# Minibinder edits against a putative nickel-responsive regulator

Target, a putative nickel-responsive regulator (possibly one domain of it): MRRYTISIEDELGEQFEAWAQRHGYENRSEAIRDLLRDRLGAEQLGDDPQAPCVAATSYVYDHEELDLSRRLIGHQHAHHDLNISTLHVHLDSHLCMEVTVLQGPHRAVLQHARALTAERGVRHGQIHVVPLGSDGAPESPAMPAPRPTRGRRRRHGHHDH

Starting binder: RRRRLRVRLRFRFGGEEYELKFEAESGDADELVRKFEEAAREFLEEVRERARRKGVSEEEFEEEKEYFRDIIELEVEIIREFLERNQ

The two are predicted to dock like this:
């Protein structure tokens, strides 16, 4: 585990603590780790369009709208090589949420994710890009001193989640 | 309010495709997530058993299992966040 000491202006510190409290963080370290993961993930988005990428795309739609359902299926078929999984949540008799996990080159993943969320009738579209390590695997939180294991550490084992 | 969660996961490994179809219904979002996590864990063990019977390397499976576990954890986080925000 790496430890850092930082100095923050009083006003910024107050804004951070209010934000962490609103989002249910129990401690400052947890909140900071999440902010760092979000910011570093955004940096990888802009660096290399061919870099390996994993993204989760979530959206809500009326599944009884057959034209919309057909258009979404069409997008999925056109890019099925990027699709790792599709999760479907039935919210009520008309609305469902889908989460599609995509893997591939950053540009291709983002283009497909944007096509899904930009469909007319889709609501609450969100794209969450996961930063990848040098071996193309999703990154875990920072670890203390390096381990001799391959890029696959037990850090993603059955930890409390 | 009762919610239905359906998940379809595809795991391509060793020249084969394995699929988990999960479905559960509950008024408790934490229960839905726990049930999905249990099913995903059992699914990965089932894939391991089938891969072993076909002579696939334990080393190759272990690498792919850890990768898929990371993806499953990502999906759990998204489900939990969404259900909390919409409940």
């Amino acid at each position: 585990m790496r430890r850092y000491t930082i100095s923050i202006e009083d006003e910024l510190g107050e804004q951070f603590e209010a934000w962490a409290q609103r989002h249910g963080y129990e401690n400052r370290s947890e909140a900071i780790r999440d902010l760092l993961r979000d910011r570093l993930g955004a940096e990888q988005l802009g660096d290399d369009p061919q870099a390996p990428c994993v993204a989760a795309t979530s959206y809500v739609y009326d599944h009884e709208e057959l034209d919309l359902s057909r258009r979404l299926i069409g997008h999925q078929h056109a890019h099925h090589d990027l699709n790792i999984s599709t999760l479907h949540v039935h919210l009520d008799s008309h609305l469902c949420m889908e989460v599609t996990v995509l893997q591939g080159p950053h540009r291709a993943v983002l283009q497909h994710a944007r096509a899904l969320t930009a469909e007319r009738g889709v609501r609450h579209g969100q794209i969450h890009v996961v930063p990848l390590g040098s071996d193309g695997a999703p990154e875990s939180p920072a670890m203390p001193a390096p381990r001799p294991t391959r890029g696959r550490r037990r850090r993603h084992g059955h930890h409390d989640h | 309010r009762r919610r239905r969660l359906r998940v379809r996961l595809r795991f391509r490994f060793g020249g084969e495709e394995y699929e988990l179809k999960f479905e559960a219904e509950s008024g408790d979002a934490d229960e839905l997530v726990r049930k999905f996590e249990e099913a995903a864990r059992e699914f990965l063990e089932e894939v391991r058993e089938r891969a072993r019977r076909k002579g696939v390397s334990e080393e190759e499976f272990e690498e792919e299992k850890e990768y898929f576990r990371d993806i499953i954890e990502l999906e759990v986080e998204i489900i939990r966040e969404f259900l909390e925000r919409n409940q």

All structures and binding effects were predicted by assessing modelled interfaces; none was measured.

## The binder's first strand and its surroundings

The first round, R10L/R69N/E73T, diminished predicted affinity, and the starting binder remained the working design. Binder R10, on the first strand, had only grazed target N83 and I84, while R69 and E73, on the second helix, had no steady contact. The variant could not be placed reliably, and these sparse contacts did not explain why.

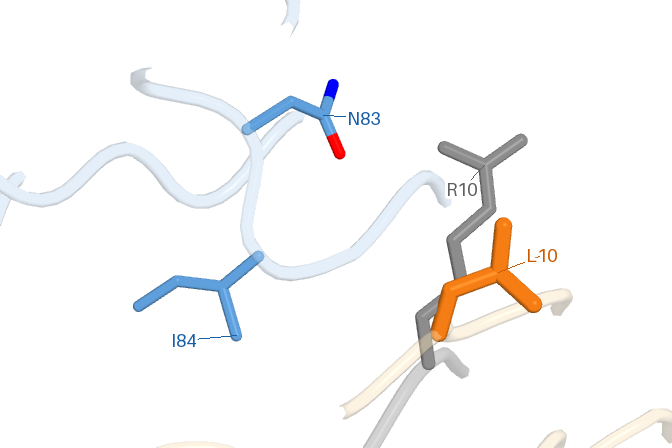
R10L laid onto the earlier pose near target N83 and I84, with the old side chain gray, the new one orange and target residues blue. Dashes in these pictures mark polar contacts in a single prediction; the text follows the consensus of the predictions, so the two can differ.

The R8I/R10G/E37Q variant lost predicted affinity and was dropped; its pose was uncertain. Binder R8 had paired backbone to backbone with target T86, whereas E37, on the first helix, made no lasting contact. Glycine at binder position 10 may have loosened the pairing strand.

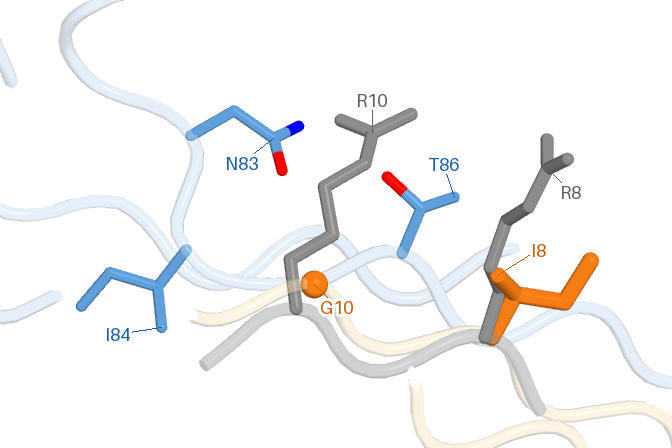
R10G and R8I laid onto the earlier pose, with target N83, I84 and T86.

In the model, L9Y/L74V appeared to weaken binding and was not kept. Binder L9 had packed against target S85, and binder L74, on the second helix, against target A56 and V130. Enlarging one and shortening the other may have spoiled the fit, though no dependable pose emerged.

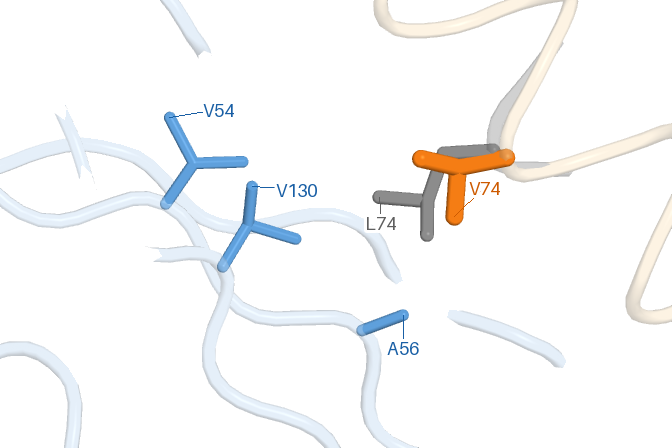
L74V laid onto the earlier pose, with target V54, A56 and V130.

With R8Y/E75N, predicted affinity fell, the pose was again unresolved, and the edits were discarded. Binder E75, on the second helix, had hydrogen-bonded to target S85 and rested on V101. Asparagine may have been too short to reach, although the tyrosine on the pairing strand could also have contributed.

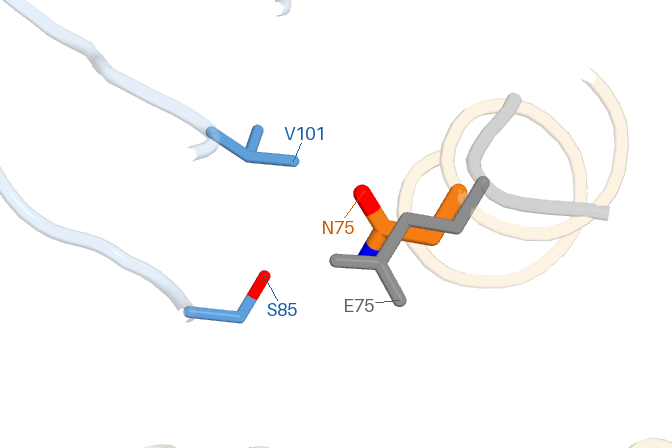
E75N laid onto the earlier pose, with target S85 and V101.

## The second helix against the target's sheet and tail

The L5A/E77R variant gained substantially in predicted affinity and became the working design. Binder L5 had packed against target L87 and V89; alanine only brushed V89 and H90. Binder position 77, previously out of steady contact, now grazed target A142. The pose shifted, bringing binder F82 against target H124, so the gain may have reflected reseating more than either side chain's own contacts.

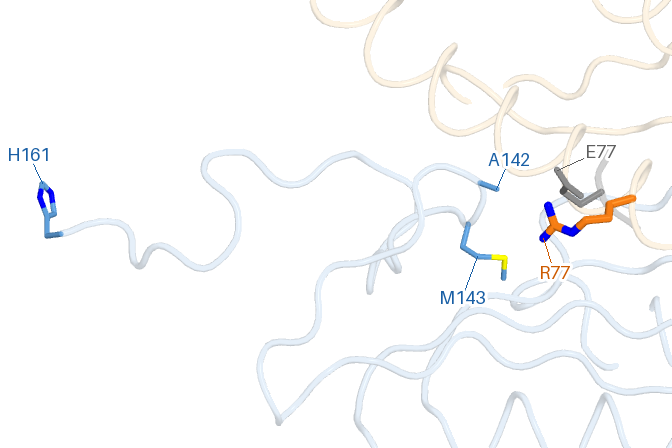
E77R with target A142, M143 and H161.

R53E/I71V appeared to improve modelled binding and was carried forward. Binder position 53, on the first helix, had no stable contact either way. At binder position 71, the smaller valine kept isoleucine's packing against target I84, V101 and P144. Binder R3 gained a hydrogen bond to the target L91 backbone, but the cause of the improvement was unclear.

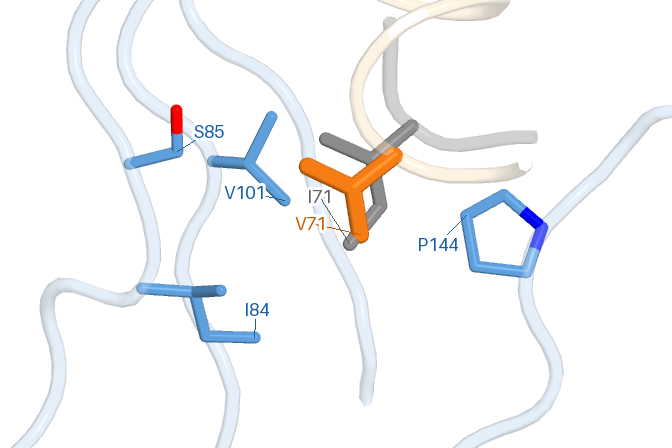
I71V with target I84, S85, V101 and P144.

Under E64D/R69F/L74D, predicted affinity dropped sharply, with no reliable pose, and the working design stood. Binder E64 had formed a salt bridge with target R147, and binder L74 had lain against target A56, M143 and P144; R69 had no steady partner. Placing a carboxylate in that nonpolar patch was plausibly costly, and shortening residue 64 may have strained the bridge.

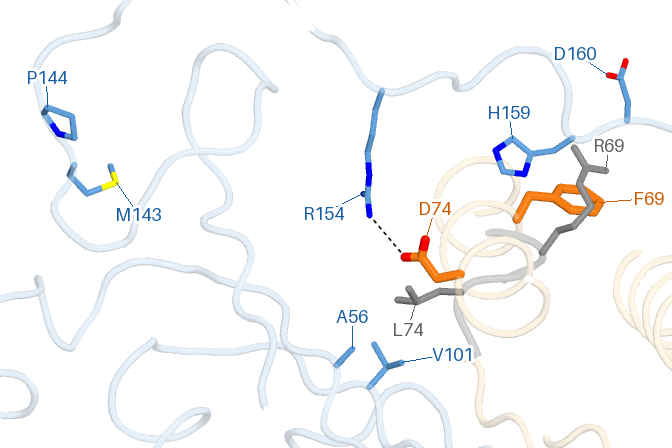
L74D and R69F with target A56, V101, M143, P144, R154, H159 and D160.

The E73D/E75Q/I79L variant gained predicted affinity and was adopted. Binder Q75 kept glutamate's hydrogen bond to target S85 and its packing on L87, V99 and V101, and added a bond to the V99 backbone. A neutral amide can donate hydrogen bonds and probably suited this largely nonpolar site. Binder L79 kept only target L87, losing V89, M97 and V99, and position 73 stayed uninvolved. The strand pairing also changed register: binder R6 now faced target H90, and binder R8 target H88.

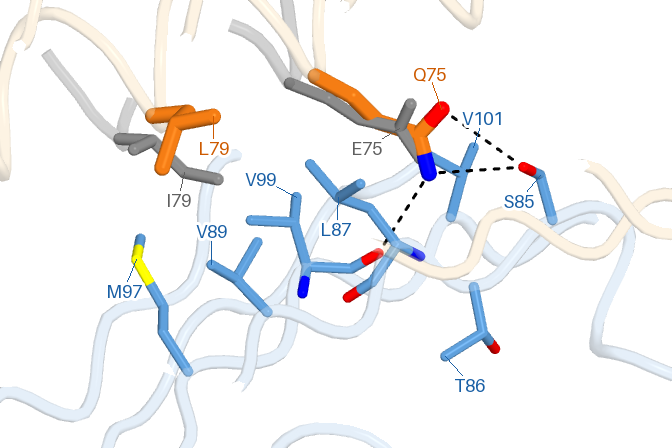
E75Q and I79L with target S85, T86, L87, V89, M97, V99 and V101.

## The strand pairing

In the model, R6E/L32Q left binding much weaker and was rejected. Binder R6 had engaged target H90 through both backbone and side chain; E6 paired with H88 as the strand slid back to its earlier register. Binder position 32 had no steady target contact, but a polar residue there may have unsettled the first helix.

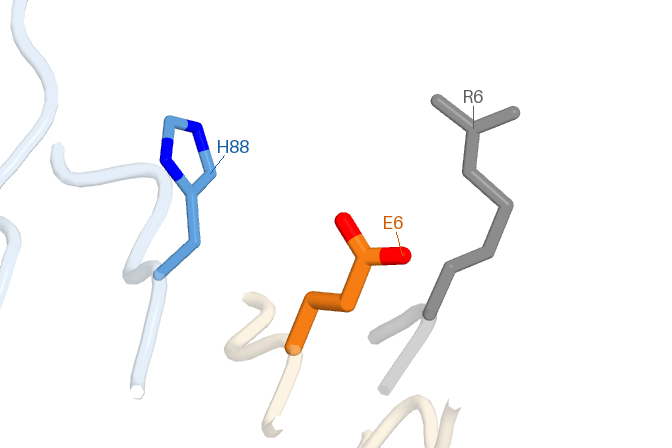
R6E with target H88, the old binder laid onto the new pose.

With A5L/R8V/S57P, predicted affinity rose, giving a new working design. Binder V8 retained the backbone pairing with target H88 without arginine's packing, and binder V7 gained contact with target L87. The restored binder L5 only skimmed target V89, and loop position 57 stayed clear. Valine may have steadied the strand or proline the loop, but neither was tested alone.

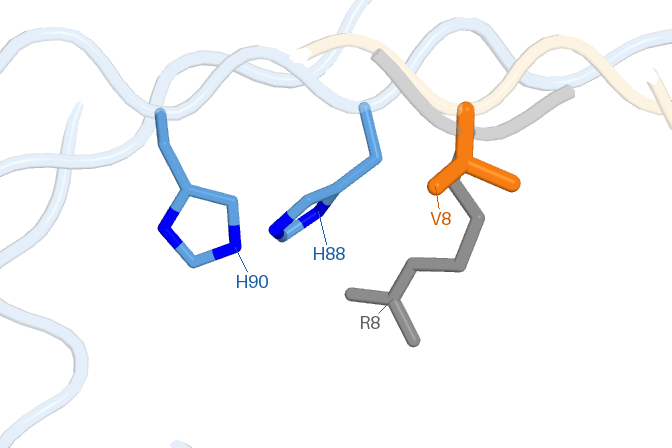
R8V with target H88 and H90.

The R6E/F11Q/E17L variant roughly kept its predicted affinity and was not adopted. Binder E6 preserved the pairing and packing with target H90, so glutamate there did not inevitably displace the strand. Binder Q11 hydrogen-bonded to target S85, where phenylalanine had packed, and position 17, on the second strand, remained uninvolved. In the shifted pose, new strand contacts perhaps offset the lost salt bridge from binder E64 to target R147.

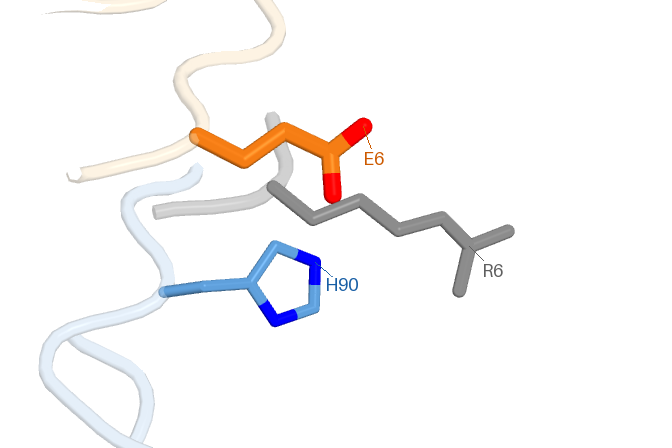
R6E with target H90.

L9R/V33I/E84R appeared to leave modelled binding about the same, so the working design was unchanged. Binder residue 9 moved from target L87 to S85, while helical binder positions 33 and 84 made no steady contact. Binder R4 replaced R6 opposite target H90, suggesting that the earlier register could also be tolerated.

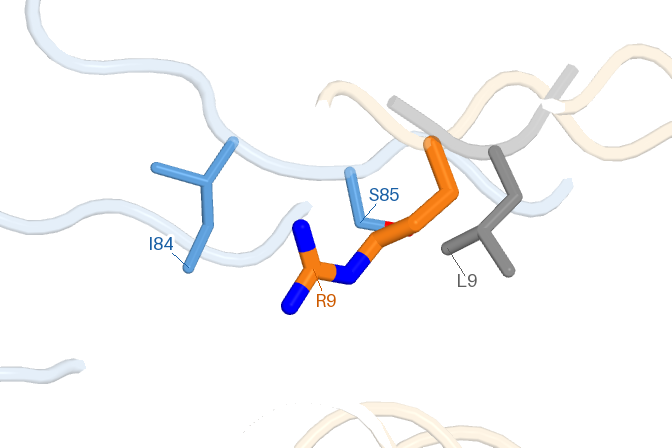
L9R with target I84 and S85, the old binder laid onto the new pose.

## The packing face of the second helix

Predicted affinity under V8Q/E63L/V71Y declined, and the edits were set aside. Binder V71 had sat against target V101 and P144; tyrosine reached V54, I84, V101 and P138. Binder residue 8 changed partner from target H88 to T86, and position 63 had no lasting contact. The larger ring may have forced the shift in pose.

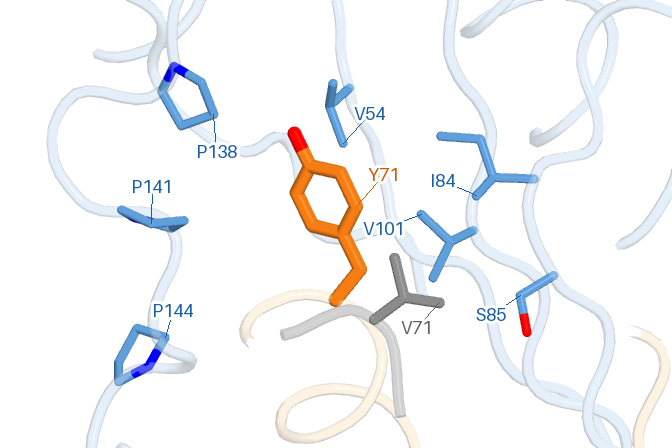
V71Y with target V54, I84, S85, V101, P138, P141 and P144.

The V7Y/L74Y/Q75Y variant lost much of its predicted affinity and was discarded. Binder Y7 kept target V89 but lost L87. Binder Y74 added target V101 and A142 to leucine's contacts, and binder Y75 still bonded to target S85 and V99. However, the pose moved and binder Y67 lost its hydrogen bond to target Q103, suggesting that the rings crowded the interface.

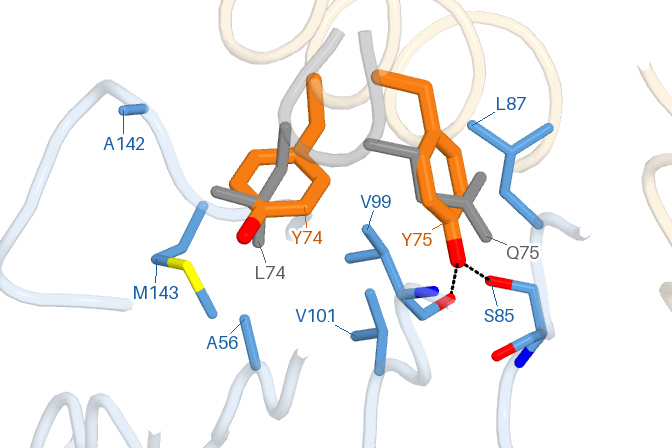
Q75Y and L74Y with target A56, S85, L87, V99, V101, A142 and M143.

In the model, L9R/F82L appeared to weaken binding and was not retained. Binder F82 had covered target V60, L91, M97 and H124, whereas leucine reached only S58 and M97. Binder R9 again moved to target S85 as the register slipped. Because L9R had been tolerated with other edits, loss of the aromatic ring was the likelier cause.

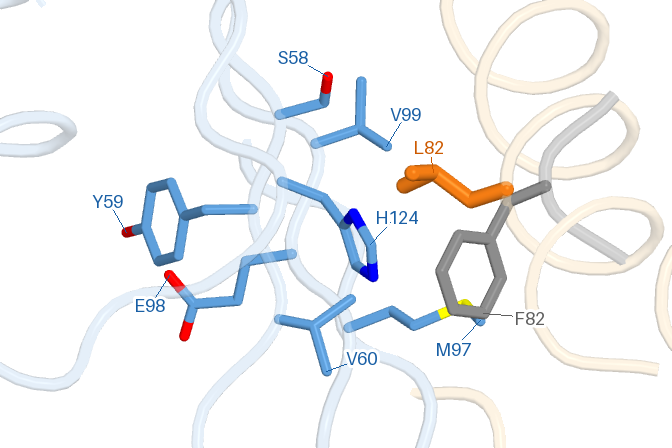
F82L with target S58, Y59, V60, M97, E98, V99 and H124.

D70K/L79M/R85L lowered predicted affinity and was not taken up. Binder D70 had packed against target M143 and P144; in a different pose, lysine met A137 and formed a salt bridge with D135. Binder residue 79 traded target V89 for L87, and binder residue 85 lost faint contacts with target R22 and Q126. The new bridge apparently did not compensate for the rearrangement.

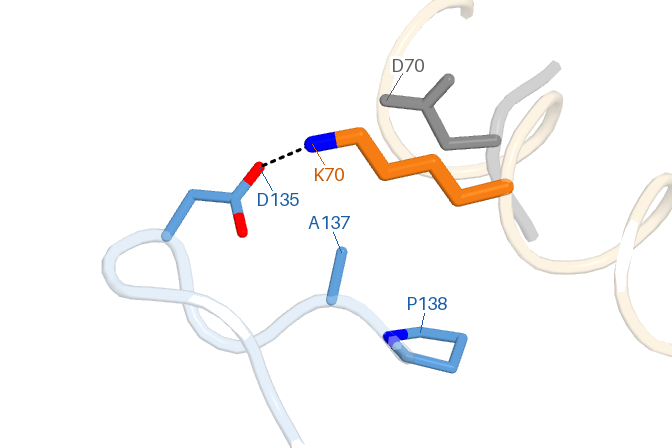
D70K with target D135, A137 and P138, the old binder laid onto the new pose.

## The whole interface

The best design came from the A5L/R8V/S57P round and was predicted, with a confident interface, to bind far better than the starting binder. It carried R8V/R53E/S57P/I71V/E73D/E75Q/E77R/I79L, position 5 having returned to leucine.

Final binder: RRRRLRVVLRFRFGGEEYELKFEAESGDADELVRKFEEAAREFLEEVRERAREKGVPEEEFEEEKEYFRDVIDLQVRILREFLERNQ

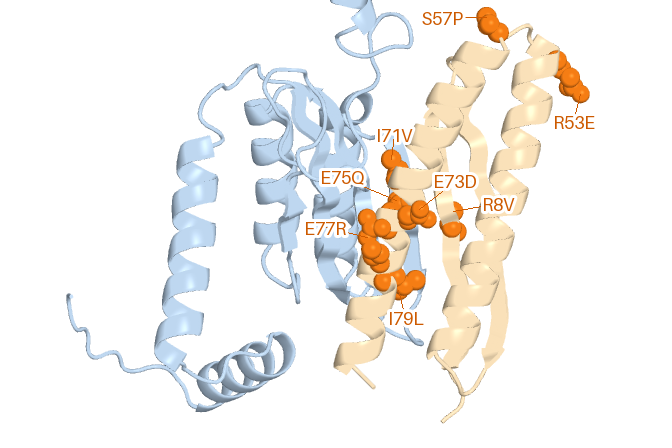
The final complex, with the target pale blue, the binder pale orange and side chains that differ from the start as orange spheres.

The predictions favored a binder strand, residues 6 to 12, pairing with the target's strand from H90 to I84, with aliphatic V7 and L9 against target L87. Alongside it, they favored a largely nonpolar helix face: binder Y67 and F68 on target I84, compact V71 on V101 and P144, L74 on A56, M143 and P144, I78 on V99, L79 on V89, and aromatic F82 over V60, L91, M97 and H124. The preferred polar contacts joined binder Q75 to target S85 and the V99 backbone, binder Y67 to target Q103, and binder E64 to target R147.

Since every round combined edits, individual preferences remained inferences. The predictions disfavored variants with tyrosine at binder positions 7, 71, 74 or 75, a smaller or charged residue at 74, a shorter one at 75, lysine at 70, or no ring at 82. Added bulk and new contacts alone did not ensure better predicted binding.